Mutating a minibinder against a winged helix protein

The target is a winged helix DNA-binding domain-containing protein from Alphaproteobacteria.

Target sequence: MVSDMTEEQPDRIIHQPVRTRIMAALFPLDPGAMLEFRDLKILTGASDGNLGGHITALEKARYIEVIKDFKAKRPRTRLMLSAEGRKAFDAYRTFLRALLDDGG

Starting minibinder sequence: DDDDDEAIERLYRETYSRMASLARENDNVAVALFTFVIFIEYLEGNDDDADDIRESADVMVDYLRFVLRRSGVSDDDIDEIISLFRRLVDRMIQ

Predicted structure:
């Protein structure tokens, strides 16, 4: 898409219901703070099977980091918002607020 | 059942209103309010048993408490919001 005054279009990677929920859950946390996958699933209301693909899309965009390790010999997956993701979601929120303010 | 629906709606509106008032000047609270809305919508469509829903609500409580406290919300306001949220969830799972 050619950039012009319409560059206020929402981030196409974030602008998907599940991905917006993932970013929103992580955004208010401290930089570097992580959520376990199971907690993220709860906070986003995602059903089984869909969360993983959206996490992969956000990771490929470099908006989140996925950390896989072990807790008490069980696999553990944790997620954190990257600096790039934080900047991208901050812009995405500003776009949504600007749209609502114009309507009001 | 109709009385329960009215109580749920009132508790939802009260919880939302309290957080929305705080979110006006705090973007982190606004984002936490969005996550709260998503969680409630998930519960409305969810068939999980009551114990699983309570466990999920505990995750949401920890999240809300953490975000609101670091956003400078007073302990009294946090406690009230959490109390409203827990009452809302309790009604939704009955």
């Amino acid at each position: 898409m050619v950039s012009d005054m319409t560059e206020e279009q929402p981030d196409r990677i974030i602008h998907q219901p599940v991905r917006t929920r993932i970013m929103a859950a992580l955004f208010p946390l401290d930089p570097g703070a992580m959520l376990e996958f199971r907690d993220l699933k709860i906070l986003t209301g995602a059903s089984d099977g869909n969360l993983g693909g959206h996490i992969t899309a956000l990771e490929k965009a470099r908006y989140i980091e996925v950390i896989k390790d072990f807790k008490a010999k069980r696999p553990r997956t944790r997620l954190m918002l990257s600096a790039e993701g934080r900047k991208a979601f901050d812009a995405y929120r500003t776009f949504l607020r600007a749209l609502l303010d114009d309507g009001g | 059942d109709d009385d329960d629906d009215e109580a749920i709606e009132r508790l939802y509106r009260e919880t939302y209103s309290r957080m929305a008032s705080l979110a006006r000047e705090n973007d982190n609270v606004a984002v936490a309010l969005f996550t709260f809305v998503i969680f409630i919508e998930y519960l409305e469509g969810n068939d999980d048993d009551a114990d699983d829903i309570r466990e999920s609500a505990d995750v949401m409580v920890d999240y809300l408490r953490f975000v609101l406290r670091r956003s400078g919300v007073s302990d009294d306001d946090i406690d009230e919001i959490i109390s409203l949220f827990r009452r809302l969830v309790d009604r939704m799972i009955q």

Every structure and binding outcome described here is a computational prediction, not a measurement.

1. In silico, N28V, A30W, I38Y and Y63L together should lower affinity sharply. In the starting design, binder Y63 hydrogen-bonds to the backbone of target A24 and A25 and rests against A25, L29 and L43; a leucine side chain cannot make those bonds. On helix 2, binder N28 meets target P28, A30 grazes target R97, and I38 lies against target R21 and T44. The candidate cannot be placed reliably, and no single mutation can be blamed. The starting sequence remains the working design.

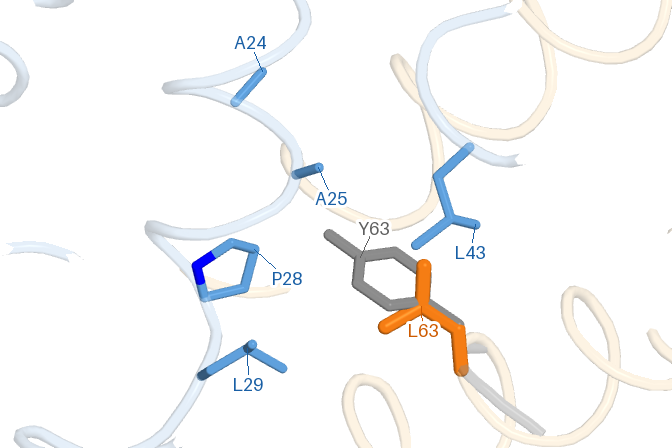
Y63L is overlaid on the earlier design's pose, with the old side chain gray, the new one orange, and target A24, A25, P28, L29 and L43 blue. Here and below, any dashes link polar atoms that lie close in one sampled model; the description keeps to bonds found in a majority of the models.

2. Swap in A30Q, F34Y, M60A and F66A and the binder ends up far weaker in the prediction. Beforehand, binder F34 covers target T20, R21 and A24, and F66 leans on target L29, while A30 and M60 only brush target R97 and L43, respectively. The alanines strip hydrophobic bulk from helix 3, a plausible cost, but the candidate yields no dependable complex to inspect. None of the mutations is kept.

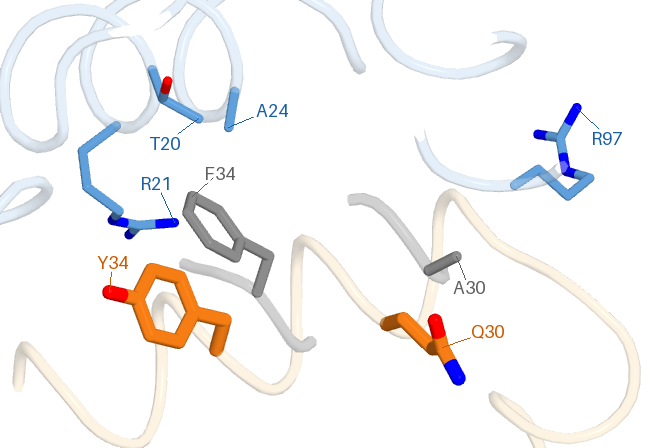
F34Y and A30Q are shown with target T20, R21, A24 and R97.

3. The M60L variant is predicted to bind much less strongly. Binder M60, on helix 3, makes only glancing contact with target L43, yet with leucine there the binding arrangement becomes uncertain. So light a contact does not explain the loss; perhaps the branched side chain fits less well than flexible methionine. M60 stays.

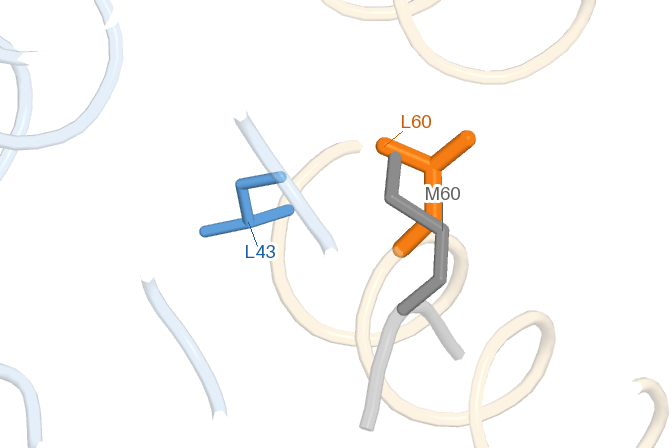
M60L is shown beside target L43.

4. Predicted binding after V31S is much stronger. Binder V31, on helix 2, sits among target A24, F27, P28 and F89. Serine keeps the F27 and P28 contacts, gives up F89 and hydrogen-bonds to the A24 backbone, which may help fix the helix in place. Elsewhere, binder F66 picks up target A33, while binder Y63 and R70 lose their bonds to the backbone of target A24 and P28, respectively, so a wider adjustment may also contribute. V31S enters the working design.

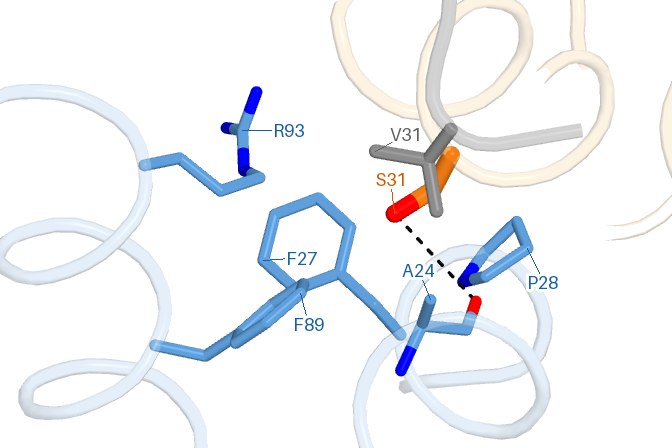
V31S is shown among target A24, F27, P28, F89 and R93.

5. In silico, F66R should leave affinity about where it is. The ring of binder F66 rests on target L29 and A33, whereas arginine only skims those residues, M34 and L35. Binder R70 gains contact with target L29, and binder S31 loses target F27. The aromatic packing at position 66 appears dispensable, but arginine brings no clear benefit and is not adopted.

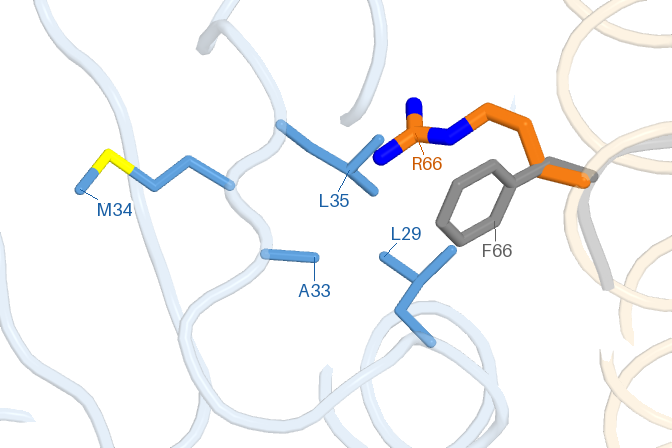
F66R is shown with target L29, A33, M34 and L35.

6. Swap in D27S, S31Y, Y63K and V67K and the modelled binder ends up far weaker. Serine removes the charge that pairs binder D27 with target R93, and tyrosine puts a large ring where binder S31 bonds to the target A24 backbone. The lysines bring charges to where binder Y63 and V67 cover a nonpolar patch of target A25, P28, L29 and L43. Any of these could hurt, and no trustworthy bound structure emerges. The working design is unchanged.

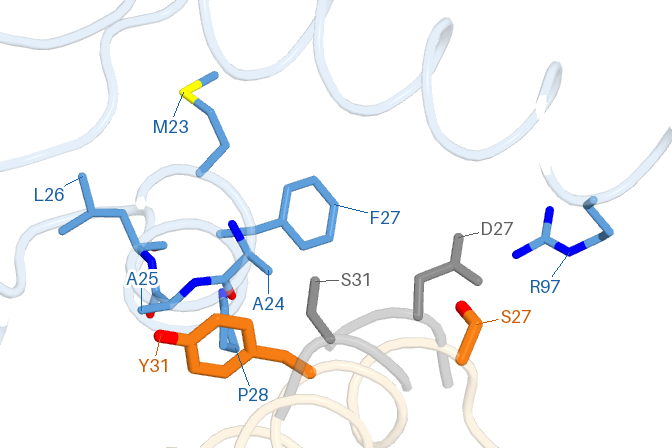
S31Y and D27S are overlaid on the earlier design's pose, near target M23 through P28 and R97.

7. The variant with V37G, S56K, F66R and R70Y is predicted to bind more strongly. Binder R70 hydrogen-bonds to the backbone of target L29 and P31; tyrosine instead lies along the L29, D30 and P31 loop, and binder R66 now forms a salt bridge with target D30. Binder K56 touches target I42 as serine does, and position 37 has no lasting target contact either way. Binder T35 also gains target A25, and binder Y42 rests against and hydrogen-bonds to target R21. A ring against proline with a charge pair alongside plausibly suits the loop, but the credit cannot be divided. All four mutations join the working design.

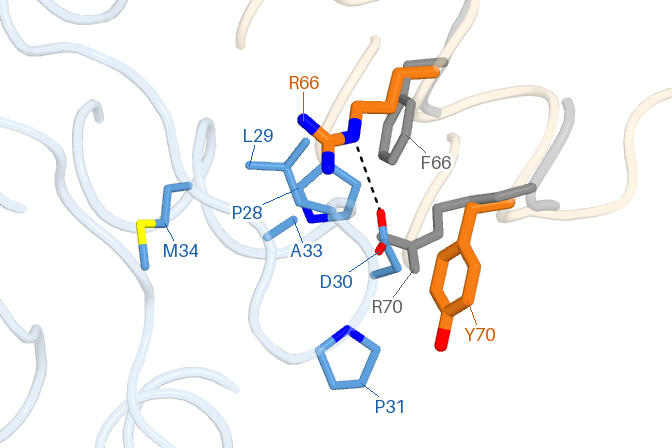
R70Y and F66R are shown with target P28, L29, D30, P31, A33 and M34.

8. Computed binding after Y63M is far weaker. Binder Y63 hydrogen-bonds to the target A25 backbone while nestling among target A25, L29, L35 and L43. Methionine has neither the hydroxyl nor the flat ring, and the candidate finds no convincing position on the target. This lone mutation suggests that hydrophobic character is not enough here. Y63 stays.

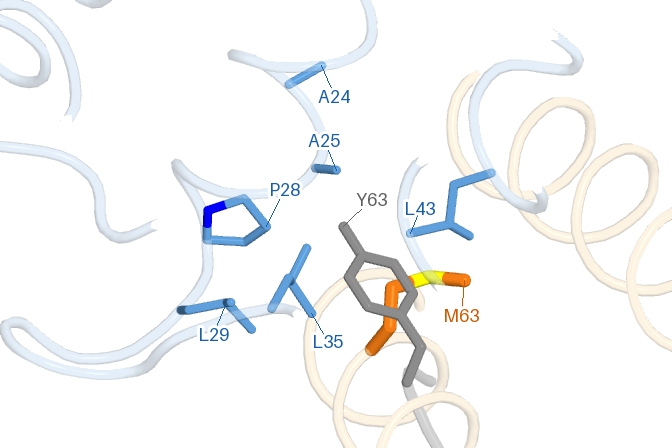
Y63M is shown among target A24, A25, P28, L29, L35 and L43.

9. In silico, R66M should not appreciably alter affinity. Methionine still leans on target L29 but cannot form the salt bridge with target D30, and binder Y63 slips away from L29. The charge pair therefore seems to add little overall, perhaps because water competes for both partners. The working design keeps R66.

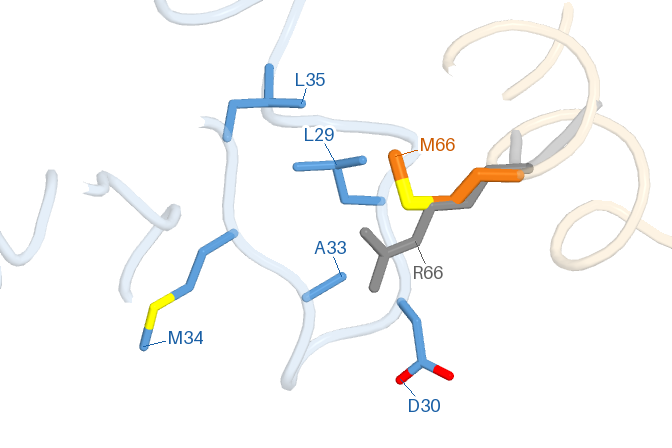
R66M is shown with target L29, D30, A33, M34 and L35.

10. Swap in D27G, T35L, M60R and R66Q and the binder is expected to end up much weaker. Binder G27 loses the salt bridges to target R93 and R97, and Q66 loses the one to target D30. Binder L35 keeps target A25 but leaves L43, while binder R60 adds a hydrogen bond to the L43 backbone. Along helix 2, S31 still touches target A24 but no longer bonds to it, I38 leaves target T44, and F39 leaves target I42. The helix seems less well seated, though no one cause is isolated. The candidate is dropped.

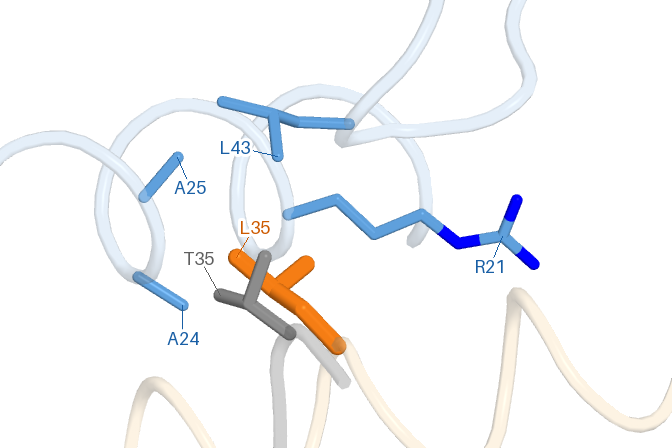
T35L is shown with target R21, A24, A25 and L43.

11. The variant carrying A32S, F39E, Y42P and K56Y is predicted to bind far less strongly. Proline gives up binder Y42's contacts with target R21 and G45 and may distort helix 2. Binder E39 hydrogen-bonds to the backbone of target L43, T44 and G45, though shielding its charge from water could be costly. Binder S32 settles against target P28, and Y56 retains target I42. Binder S31 loses its bond to target A24 and its contact with P28. The new contacts apparently do not offset the losses, and the working design stands.

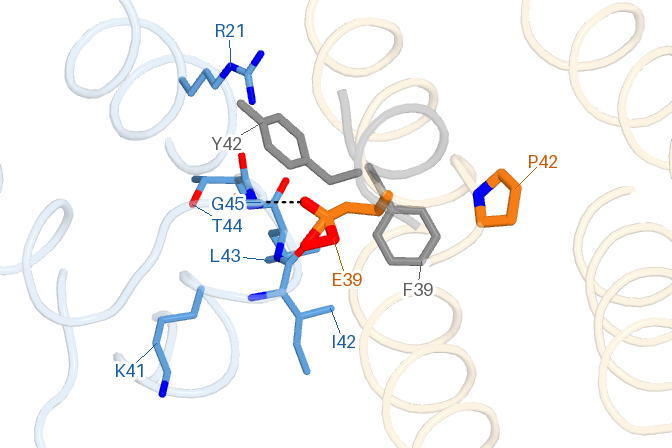
F39E and Y42P are shown with target R21 and K41 through G45.

12. Modelled binding after S31I is about the same. Isoleucine forfeits the hydrogen bond to the target backbone but fills the space among target A24, F27, P28, F89 and R93. Binder D27, T35 and Y42 lose some packing, and binder R66 gains a bond to the target M34 backbone. Broader nonpolar contact may substitute for serine's bond, with the shorter valine perhaps offering too little of it. S31 is retained.

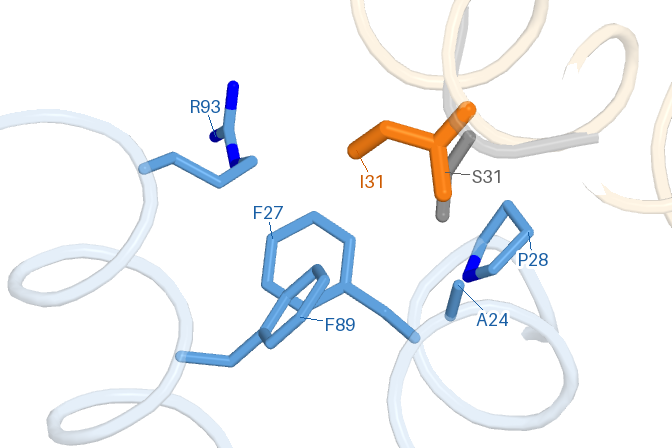
S31I is shown among target A24, F27, P28, F89 and R93.

13. In silico, F34Y should make little difference to affinity. Either ring at binder position 34 lies against target R21 and A24, and the added hydroxyl finds no bonding partner on the target. This suggests that F34Y alone does not explain the loss in candidate 2, although the surrounding sequence differs. F34 stays.

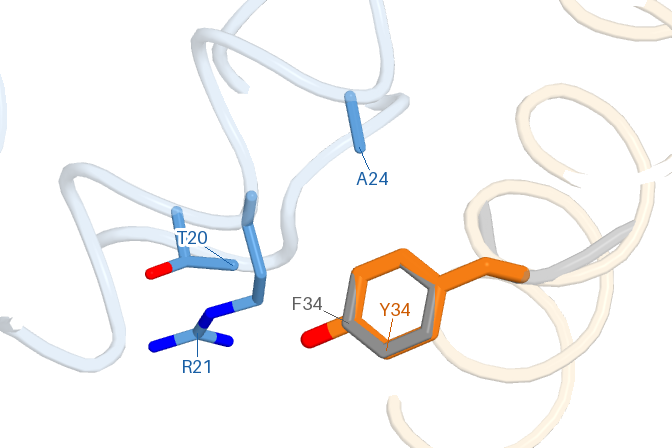
F34Y is shown with target T20, R21 and A24.

14. Swap in R66K and the binder is predicted to bind much like the working design. Lysine preserves the positive charge but makes no persistent target contact, losing both the packing against target L29 and the salt bridge to D30. Together with R66M, this implies that binder position 66 contributes little. R66 is kept.

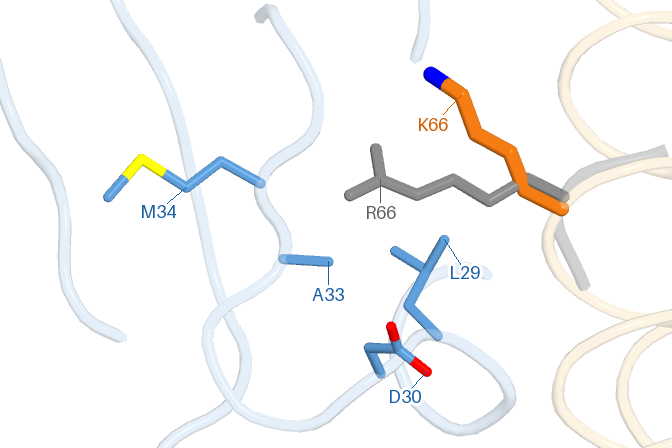
R66K is shown with target L29, D30, A33 and M34.

15. The variant with D27T, A32M, T35I and I38L is expected to bind less strongly. Neutral binder T27 loses the salt bridges to target R93 and R97, and M32, like alanine, only grazes target P28. Binder I35 adds contact with target A24, but L38 loses target T44. The hydrogen bonds from binder S31 to target A24 and from binder Y42 to target R21 also disappear. Lost polar interactions may explain the decline, though the mutations are not separated. None is carried forward.

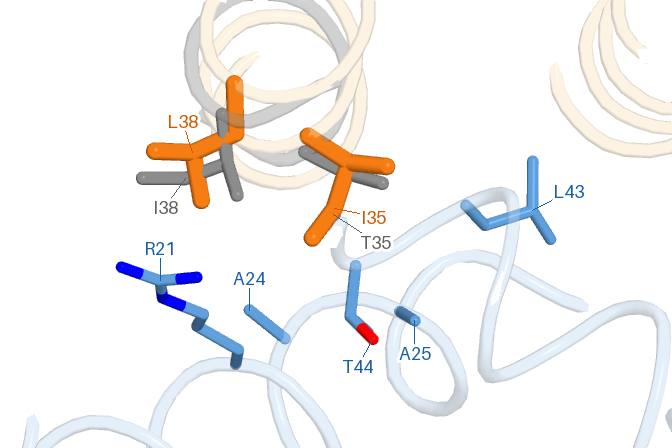
T35I and I38L are shown with target R21, A24, A25, L43 and T44.

16. Predicted binding after I38M, F39H, Y63W and Y70P is far weaker. Binder W63 keeps a hydrogen bond to the target A25 backbone but trades target L29 for P28. Binder P70 touches only target D30, giving up L29 and P31, and may disturb helix 3. Binder M38 loses target T44, and H39 shifts from target I42 to L43, bonding to its backbone. Binder S31 switches its bond from target A24 to R93. With so much moving, tryptophan's own effect is unknown. The candidate is set aside.

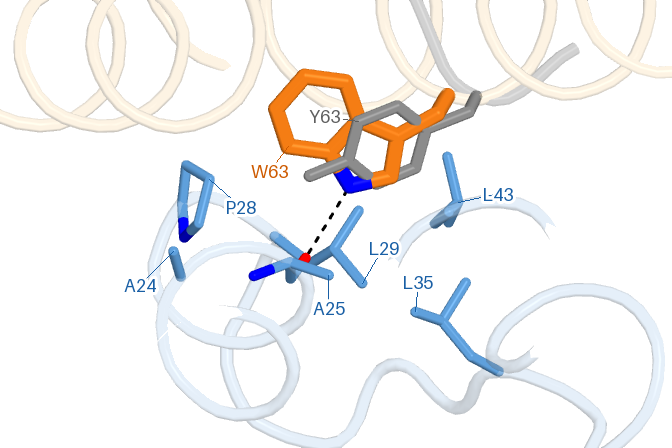
Y63W is shown among target A24, A25, P28, L29, L35 and L43.

The best design overall is candidate 7, which carries V31S, V37G, S56K, F66R and R70Y. It is predicted to bind far more strongly than the starting design, and its interface is modelled with confidence.

Final sequence: DDDDDEAIERLYRETYSRMASLARENDNVASALFTFGIFIEYLEGNDDDADDIREKADVMVDYLRRVLRYSGVSDDDIDEIISLFRRLVDRMIQ

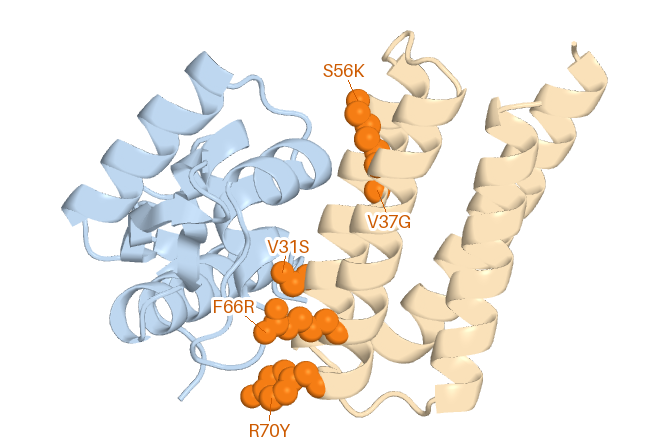
The whole final complex is shown with the target pale blue, the binder pale orange, and side chains that differ from the start as orange spheres.

The predictions favor a binder whose helices 2 and 3 cover target A24, A25, P28, L29, I42 and L43 while hydrogen-bonding to the target backbone. The clearest preferences are on helix 3: tyrosine at 63, which combines a ring with a bond to target A25, and methionine over leucine at 60. At binder position 31, serine is strongly favored over valine, although isoleucine matches serine in the later design.

Support for the other contacts comes only from grouped mutations. These favor an acidic binder residue at 27 facing target R93 and R97, tyrosine at 42 against target R21, and tyrosine at 70 along the target's L29 to P31 loop, with binder T35, I38 and F39 left in place. Binder position 34 accepts phenylalanine or tyrosine, and 66 tolerates both positively charged and hydrophobic side chains. Beyond Y63M and M60L, the predictions more tentatively discourage prolines in the contacting helices, lysines over the nonpolar patch, and removing the charge at binder position 27.